Q: The target is a DUF4232 domain-containing protein from Micrococcaceae: MQDQLGGGAAGSVYRTLRLTNTSEQTCTVEGYPGVSFVDAAGAQIGAPAAREDSAVVPLSVDPGSSVSAVLQQTNAQNYGEQCDLAPAAGLRVYPPGATDSIVLPQELPACSADSIVLMHVGPLQPAY

The starting binder is a nanobody, numbered sequentially rather than by an antibody scheme: EVQLVESGGGLVQAGGSLRLSCVASGITVADSLMAWYRQPPGNERDWVATIGKGWGLEADSVKGRFTVSRDNAKNTLYLQMNSLEPEDTATYYCWDFRSEIWGQGTLVTVSS

Modelled complex:
């Protein structure tokens, strides 16, 4: 993972969230995953990812097949005291229309302040 | 008592494939949030993939080459690894979020 070596925009890292249908049923998804930082107890830290304004299409996803969304993360340390830094244990990802979430372990600082949006997420697209 | 037993590791040439298994007892894999981690020699343990009820999520570092799945009838979690690279050499562990139990690991060695 090359998030700290100056790739992309200054202070930003782009990641692909690859979501695989692990159920036994084909599903249809449309829209954006929900993404937020969580602490070790699973509580949300700060603001969730903002949605990028991009075209949204419905996707049919068979068992074992994947879709993806681009996640842009900015460095919480680029913000002053207003950020109110807090350690995150990971990201919580809600697939569109899902009531269950998935946790991606990721130990990075986040901002407790709701006024600072550290992440932007694109719509789900077909994955290879 | 929760137990997780990984298997399927071994020596494989770059570009090859392996499927790792994690057989669980004491939990129901179908209802569990579980993950695969790996520990390269001399390095810290890195997250690889997480599987929940209807969706799995894979790390960027594996770039769609690895896919997490399960077989509920066998109470087994899988990691399908394709297009293996020498950097994938590591001991692979499964982990259950709720019980916080690790398996003992299975070694994957990828030769160039």
């Amino acid at each position: 993972m090359q998030d700290q070596l100056g790739g992309g925009a200054a202070g930003s890292v782009y990641r692909t969230l690859r979501l695989t249908n692990t159920s036994e049923q084909t599903c249809t998804v449309e829209g954006y995953p929900g993404v937020s930082f969580v602490d070790a107890a699973g509580a949300q830290i700060g603001a969730p990812a903002a949605r990028e304004d991009s075209a949204v299409v419905p996707l049919s996803v068979d068992p074992g097949s994947s879709v993806s969304a681009v996640l842009q993360q900015t460095n919480a340390q680029n913000y002053g005291e207003q950020c109110d830094l807090a350690p995150a244990a990971g990201l919580r990802v809600y697939p569109p229309g899902a009531t269950d979430s998935i946790v991606l372990p990721q130990e990075l600082p986040a901002c407790s302040a709701d006024s600072i949006v550290l992440m932007h997420v694109g719509p789900l697209q077909p994955a290879y | 008592e929760v137990q997780l037993v990984e298997s399927g590791g071994g020596l494989v040439q770059a570009g090859g494939s392996l499927r790792l298994s994690c057989v669980a007892s004491g939990i129901t894999v179908a209802d569990s949030l579980m993950a695969w981690y790996r520990q390269p020699p001399g390095n810290e343990r890195d997250w690889v993939a997480t599987i929940g009820k209807g969706w799995g999520l894979e790390a960027d570092s594996v770039k769609g080459r690895f896919t997490v799945s399960r077989d509920n009838a066998k109470n087994t979690l899988y990691l399908q690894m394709n297009s293996l690279e020498p950097e994938d050499t590591a001991t692979y562990y499964c982990w259950d979020f709720r019980s916080e139990i690790w398996g003992q690991g299975t070694l994957v060695t990828v030769s160039s």

A: Every structure and outcome here is a computed prediction, not a measurement.

Q: The first round is L57Y in the binder's CDR2, where leucine rests against target L19, V93, I102 and L104. How would you characterise its impact on the modelled bound state?

A: The bound state is predicted to be destabilised, so the starting design remains the parent. The variant cannot be placed reliably on the target. Tyrosine may be too bulky or polar for this hydrophobic patch.

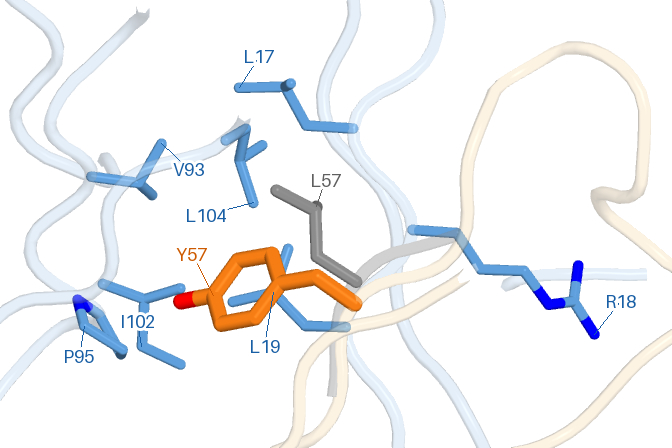
Binder mutation L57Y, with the old side chain in gray, the new one in orange and target residues, including L19, V93, I102 and L104, in blue. These views use one predicted model apiece and draw its polar contacts as dashes; the text follows the consensus of the predictions, so the two can differ.

Q: Binder E58, also in CDR2, hydrogen-bonds to target T20. Is E58D something I'd regret ordering, binding-wise?

A: No, predicted binding improves greatly, and this becomes the parent. D58 trades T20 for target R18, lying against it and forming a salt bridge and a backbone-to-backbone hydrogen bond. The shorter side chain probably puts the same negative charge in a better place to meet the arginine.

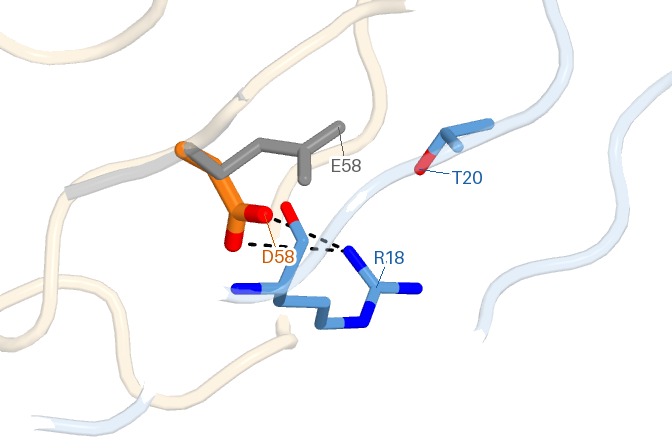
Binder E58D with target R18 and T20.

Q: Binder G56 in CDR2 makes a backbone-to-backbone hydrogen bond with target T20. For G56A, which way does predicted binding move?

A: There is no clear predicted change, and the parent stays. A56 keeps the T20 bond, while binder D58 loses its backbone bond to target R18. A methyl group seems tolerable, and that R18 bond may be dispensable.

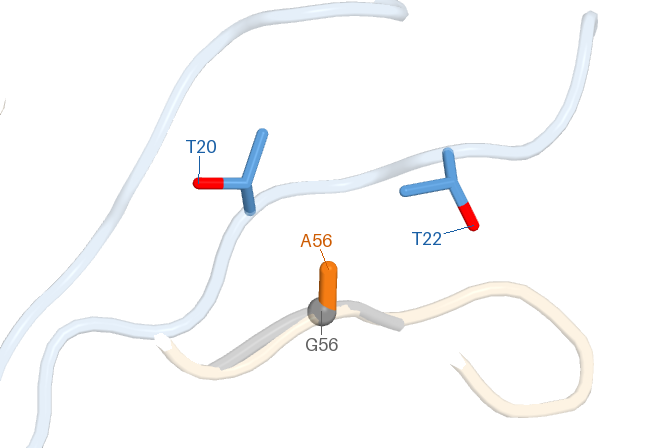
Binder G56A with target T20 and T22.

Q: G56H puts a ring on that same binder position, opposite target T20. What is the impact on the bound state?

A: It is strongly destabilised in the prediction, so glycine stays. No dependable arrangement of the complex emerges. Histidine could crowd the paired backbones, though there are no contacts to confirm that.

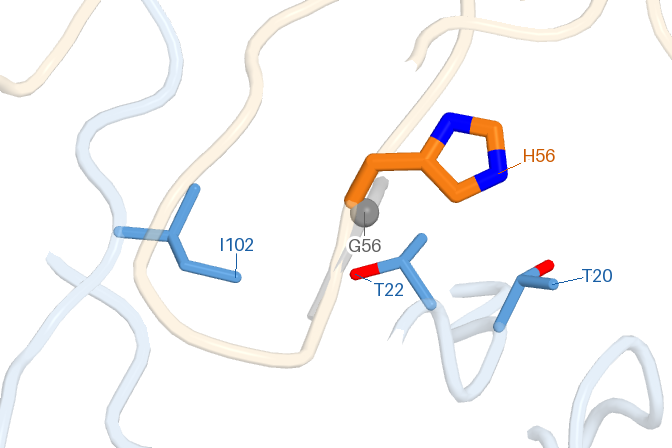
Binder G56H with target T20, T22 and I102.

Q: Binder D58 holds target R18 through its charge, its backbone and close contact. Would I regret ordering D58L?

A: Probably; predicted binding gets much worse, and aspartate is kept. The variant's placement is uncertain, but leucine cannot form a salt bridge, which is a plausible cause.

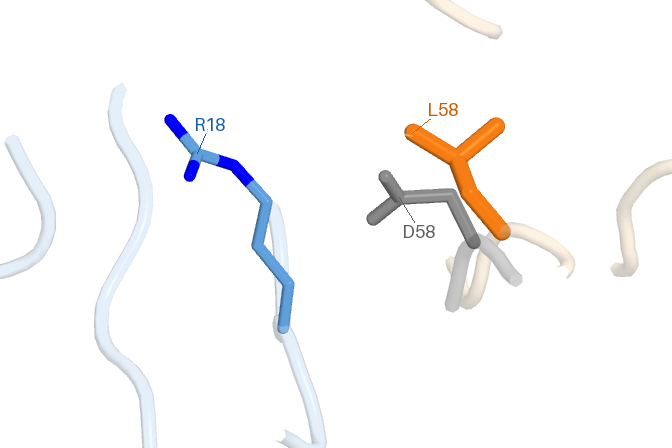
Binder D58L with target R18.

Q: The backbone of binder G54 in CDR2 hydrogen-bonds to target T22, including to its backbone. For G54A, what is the direction of any change?

A: Upward: predicted binding improves, and A54 joins the parent. The T22 bonds persist, and the backbone of binder K53 gains a hydrogen bond to target D100. The loop may settle a little differently, but alanine's own contacts don't explain the gain.

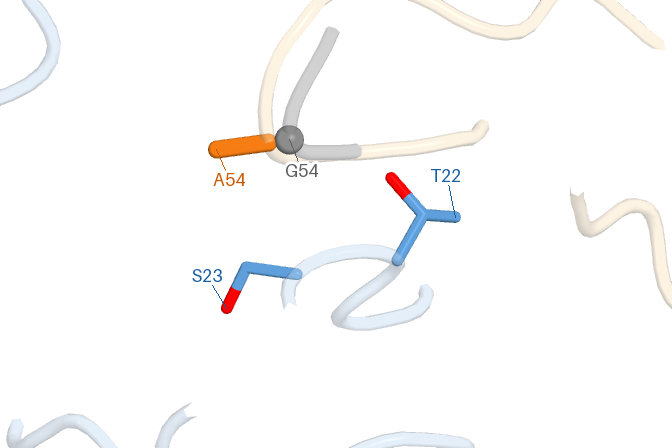
Binder G54A with target T22 and S23.

Q: In CDR1, binder L33 leans on I102 and V103 of a target strand. How does L33M affect the bound state?

A: The modelled bound state is stabilised, and M33 is carried forward. Methionine touches the same residues. Its longer, flexible side chain may fit their hydrophobic surface more closely.

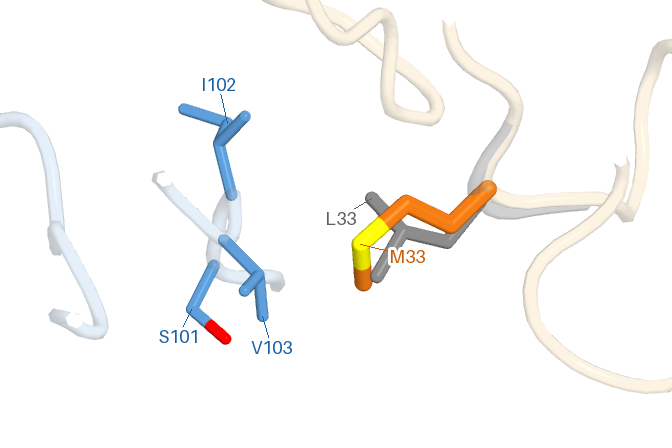
Binder L33M with target S101, I102 and V103.

Q: A54G restores the binder's glycine where the backbone bonds to target T22, now with M33 present. Would I regret that order?

A: Not really; predicted binding is about the same, and the parent keeps A54. Glycine makes the same T22 bonds. The earlier advantage of alanine does not show up here, so it may depend on the rest of the sequence or be less firm than it looked.

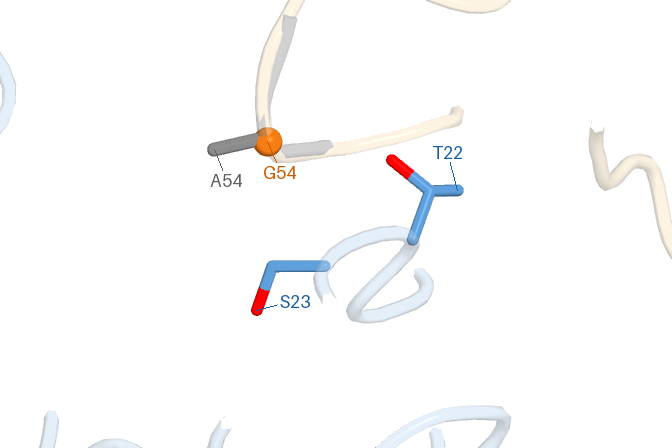
Binder A54G with target T22 and S23.

Q: Binder M33 lies against target I102 and V103. Which way does binding go with M33V?

A: Sharply downward in the prediction, so methionine stays. V33 makes no consistent contact with the target, and a new contact between binder Y37 and target P105 does not compensate. Valine is probably too short to reach the surface that leucine and methionine both touch.

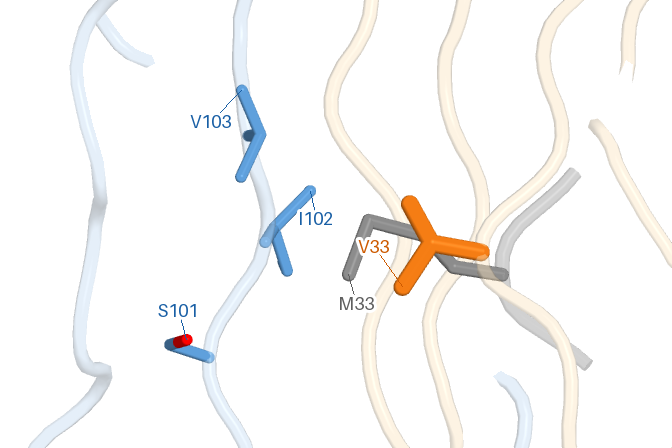
Binder M33V with target S101, I102 and V103.

Q: In the current parent, binder L57 sits among target L17, L19, I102 and L104. How would you characterise the impact of L57I?

A: The predicted bound state is essentially unaltered in stability, and leucine is retained. I57 keeps L17, L19 and I102 but loses L104. A similarly sized aliphatic side chain apparently covers enough of the patch despite its different branching.

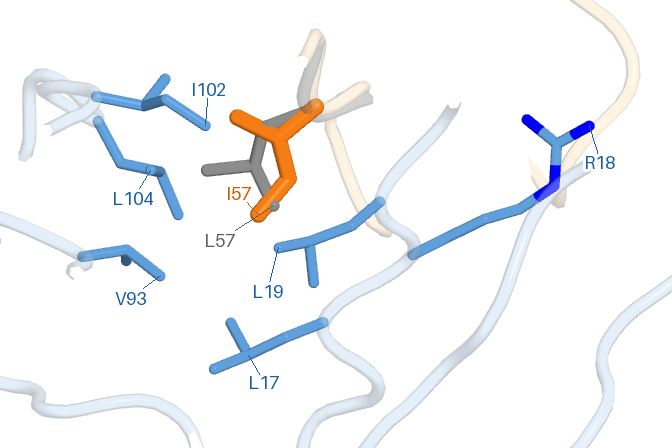
Binder L57I with target L17, L19, I102 and L104.

Q: Binder W55 in CDR2 nestles against target L19, T20, N21, C27, V29, V61, P95 and I102, and its backbone hydrogen-bonds to T22. Is W55M an order I'd regret?

A: Probably; binding is expected to worsen, so tryptophan stays. M55 retains L19, T20, N21, P95 and the T22 bond, but no longer reaches C27, V29, V61 or I102. A slim chain likely leaves empty much of the hydrophobic space that the broad indole ring fills.

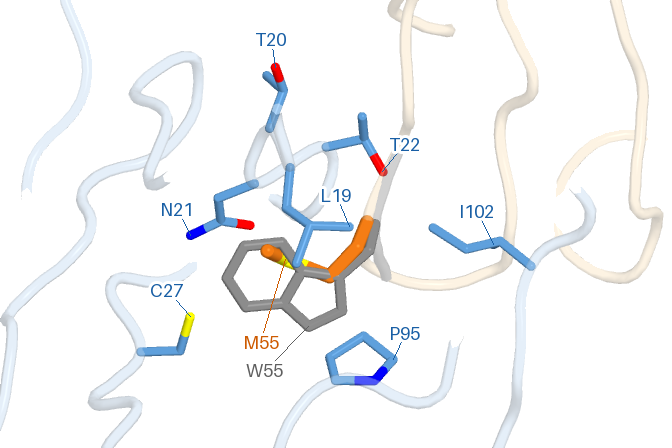
Binder W55M with target L19, T20, N21, T22, C27, P95 and I102.

Q: Binder A54 meets target T22 through backbone hydrogen bonds. For A54L, is there a change in either direction?

A: No appreciable change is predicted, and the parent stands. L54 keeps the T22 bonds and also touches target D100, adding a backbone hydrogen bond to it. The extra contacts bring no evident benefit, perhaps because a greasy side chain gains little beside a charged one.

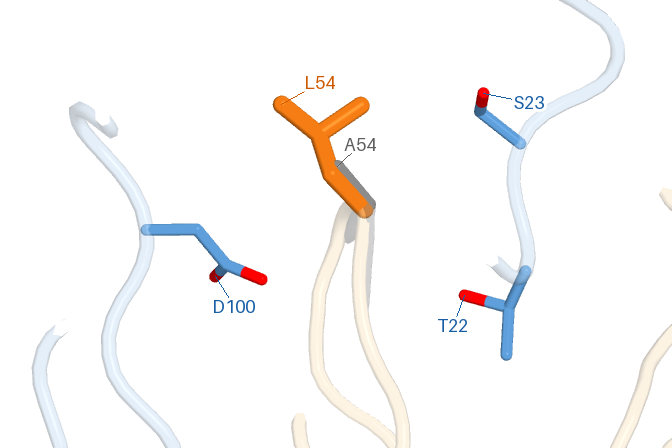
Binder A54L with target T22, S23 and D100.

Q: G56N adds an amide where the binder's glycine pairs with the backbone of target T20. What happens to the bound state?

A: It is predicted to be destabilised, so the mutation is dropped. N56 keeps the backbone bond, adds a hydrogen bond to T20 and touches target T22. Those contacts don't explain the loss; accommodating the side chain may strain the loop.

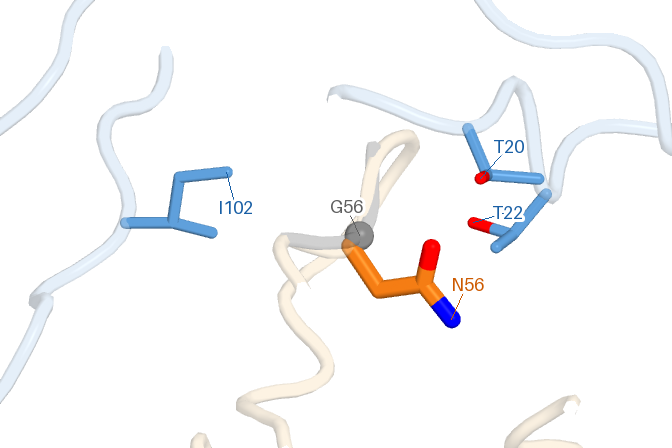
Binder G56N with target T20, T22 and I102.

Q: L57Y comes up again, now on the parent carrying M33, A54 and D58, whose leucine touches target L17, L19, I102 and L104. Would I regret ordering it?

A: Probably; predicted binding gets much worse, and leucine stays. Y57 contacts target L19, V93, I102 and L104, but its neighbours suffer. Binder M33 loses target V103, binder T50 loses its hydrogen bond to the V103 backbone, and binder W55 loses target I102. The larger ring seems to wedge the binder away from that strand.

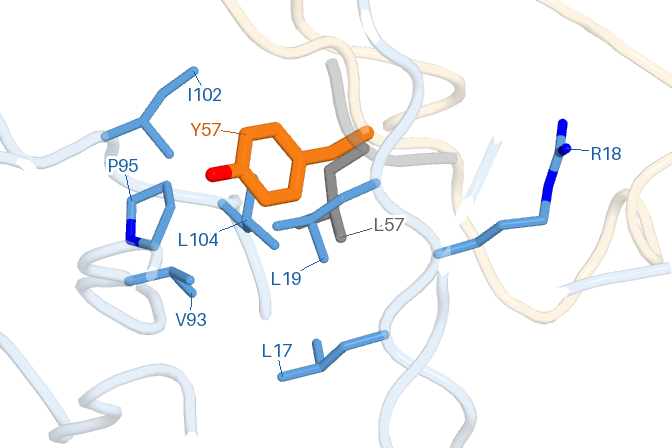
Binder L57Y with target L17, L19, V93, I102 and L104.

Q: G56K replaces the binder glycine bonded to target T20 with a long, positively charged residue. In which direction does binding move, if any?

A: Downward: predicted binding deteriorates greatly, and the parent is unchanged. K56 keeps the backbone bond and lies against target T20 and T22. However, binder L57 loses target L17, and binder D58 no longer sits snugly against target R18. Making room for lysine probably shifts the adjoining stretch of CDR2.

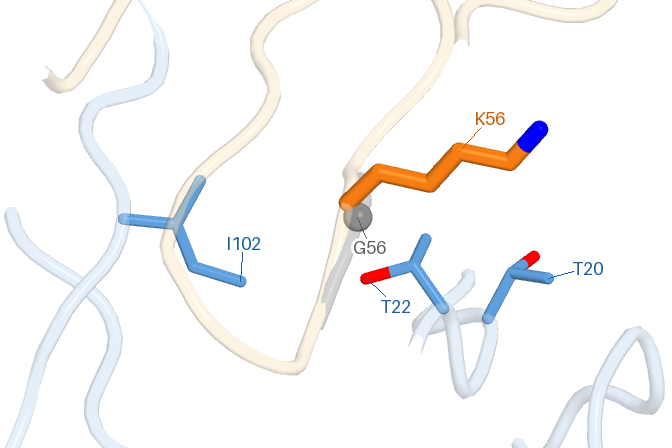
Binder G56K with target T20, T22 and I102.

Q: G56A returns with M33 and A54 in place, the binder's glycine still bonded to target T20. How would you describe its impact now?

A: The modelled bound state is about as stable as before, and glycine is kept. A56 preserves the backbone bond to T20. Alanine is neutral on both parents, which suggests that this position needs smallness more than it needs glycine itself.

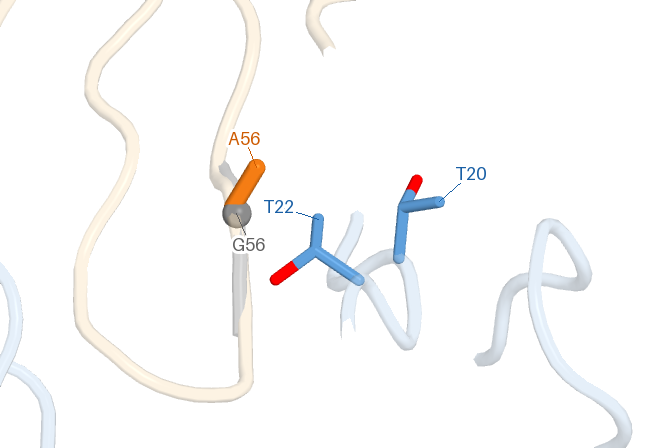
Binder G56A with target T20 and T22.

Q: G56D puts a negative charge at that binder position, where glycine offers target T20 only its backbone. Is that one I'd regret?

A: Probably; computed binding is much worse, so it is not carried forward. Like asparagine, D56 keeps the backbone bond, adds a hydrogen bond to T20 and touches target T22. The contacts alone don't account for the drop. Crowding may be compounded by the cost of partly burying an unpaired charge.

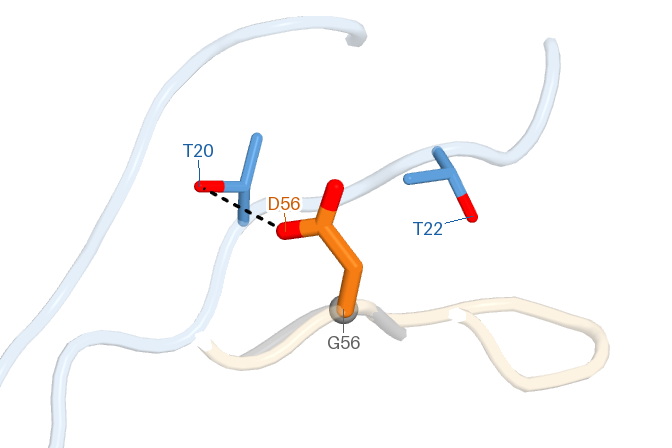
Binder G56D with target T20 and T22.

Q: A54T brings a branched, polar side chain to the binder position whose backbone bonds to target T22. Which way does binding go?

A: Neither way to any clear degree in the prediction, so alanine remains. T54 keeps the T22 bonds and adds a contact with target S23. This position seems to work mainly through its backbone, leaving latitude for the side chain.

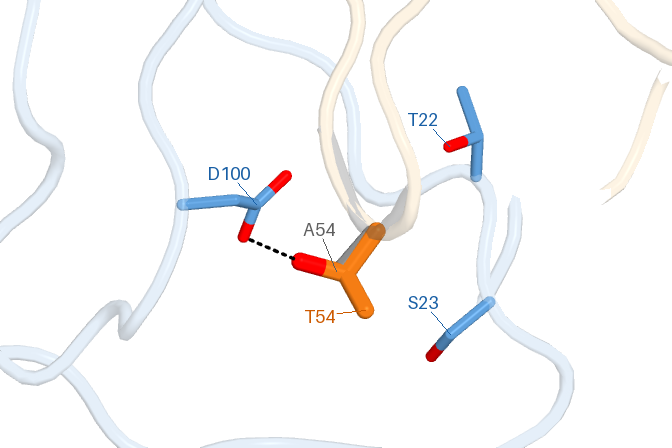
Binder A54T with target T22, S23 and D100.

Q: Binder G52 in CDR2 only grazes target T22 and D100. What is the impact of G52A on the bound state?

A: Its predicted stability is much the same, and the parent keeps glycine. A52 just brushes target T22, S101 and I102. There appears to be room for a methyl group, but little for it to hold.

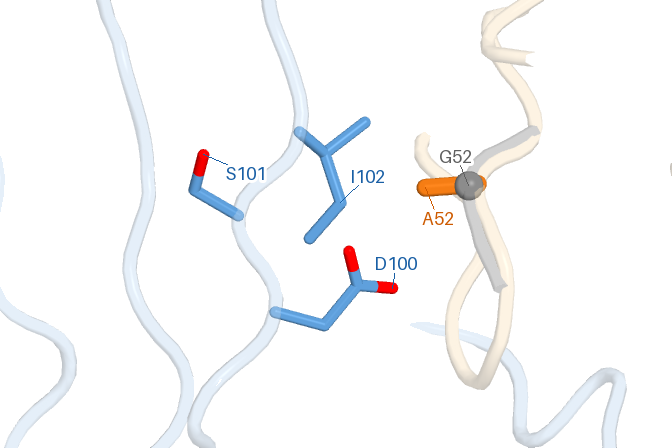
Binder G52A with target D100, S101 and I102.

Q: Which design comes out best overall?

A: The one carrying L33M, G54A and E58D, which is predicted to bind far better than the start and has a confidently modelled interface: EVQLVESGGGLVQAGGSLRLSCVASGITVADSMMAWYRQPPGNERDWVATIGKAWGLDADSVKGRFTVSRDNAKNTLYLQMNSLEPEDTATYYCWDFRSEIWGQGTLVTVSS

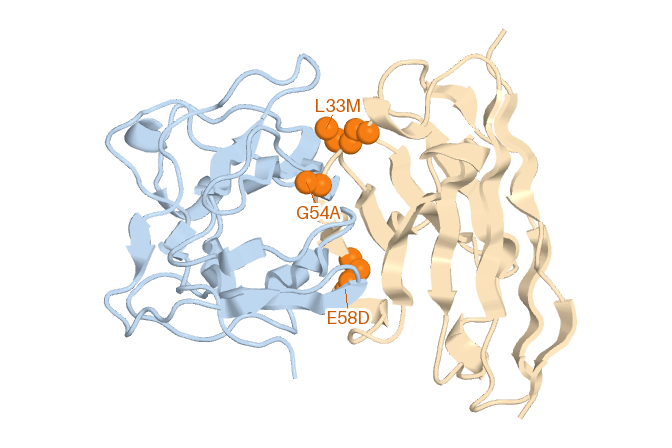
The whole final complex, with the target in pale blue, the binder in pale orange and the side chains changed by L33M, G54A and E58D as orange spheres.

Q: What does this target want from a binder?

A: The predictions favor a CDR2 that runs along the target from R18 to T22, bonding through its backbone while filling the adjacent hydrophobic surface. Binder position 55 does better with tryptophan than with methionine, and 57 suits leucine or isoleucine against target L17, L19 and I102. Aspartate at binder 58, salt-bridged to target R18, gives the largest predicted gain. In CDR1, position 33 needs the reach to meet target I102 and V103, with methionine ahead of leucine.

Binder 56 should stay glycine or alanine, since every larger residue tried lowers predicted binding, even when it adds contacts. Binder 54 is more forgiving: on the final parent, glycine, leucine and threonine all fare about as well as alanine. Binder 52 accepts glycine or alanine.

Other contacts support the final model, although no mutation tests them. Binder W47 meets target L104 and P105, binder T50 and F97 meet target V103, and binder I51 and K53 meet target T22 and D100, respectively. Binder D60 reaches target R15 and T16, and the backbone of binder F66 bonds to target R18.

In the binder, the predictions argue against shortening 33 to valine, slimming 55, enlarging 56 beyond alanine, putting tyrosine at 57 or replacing the aspartate at 58 with leucine.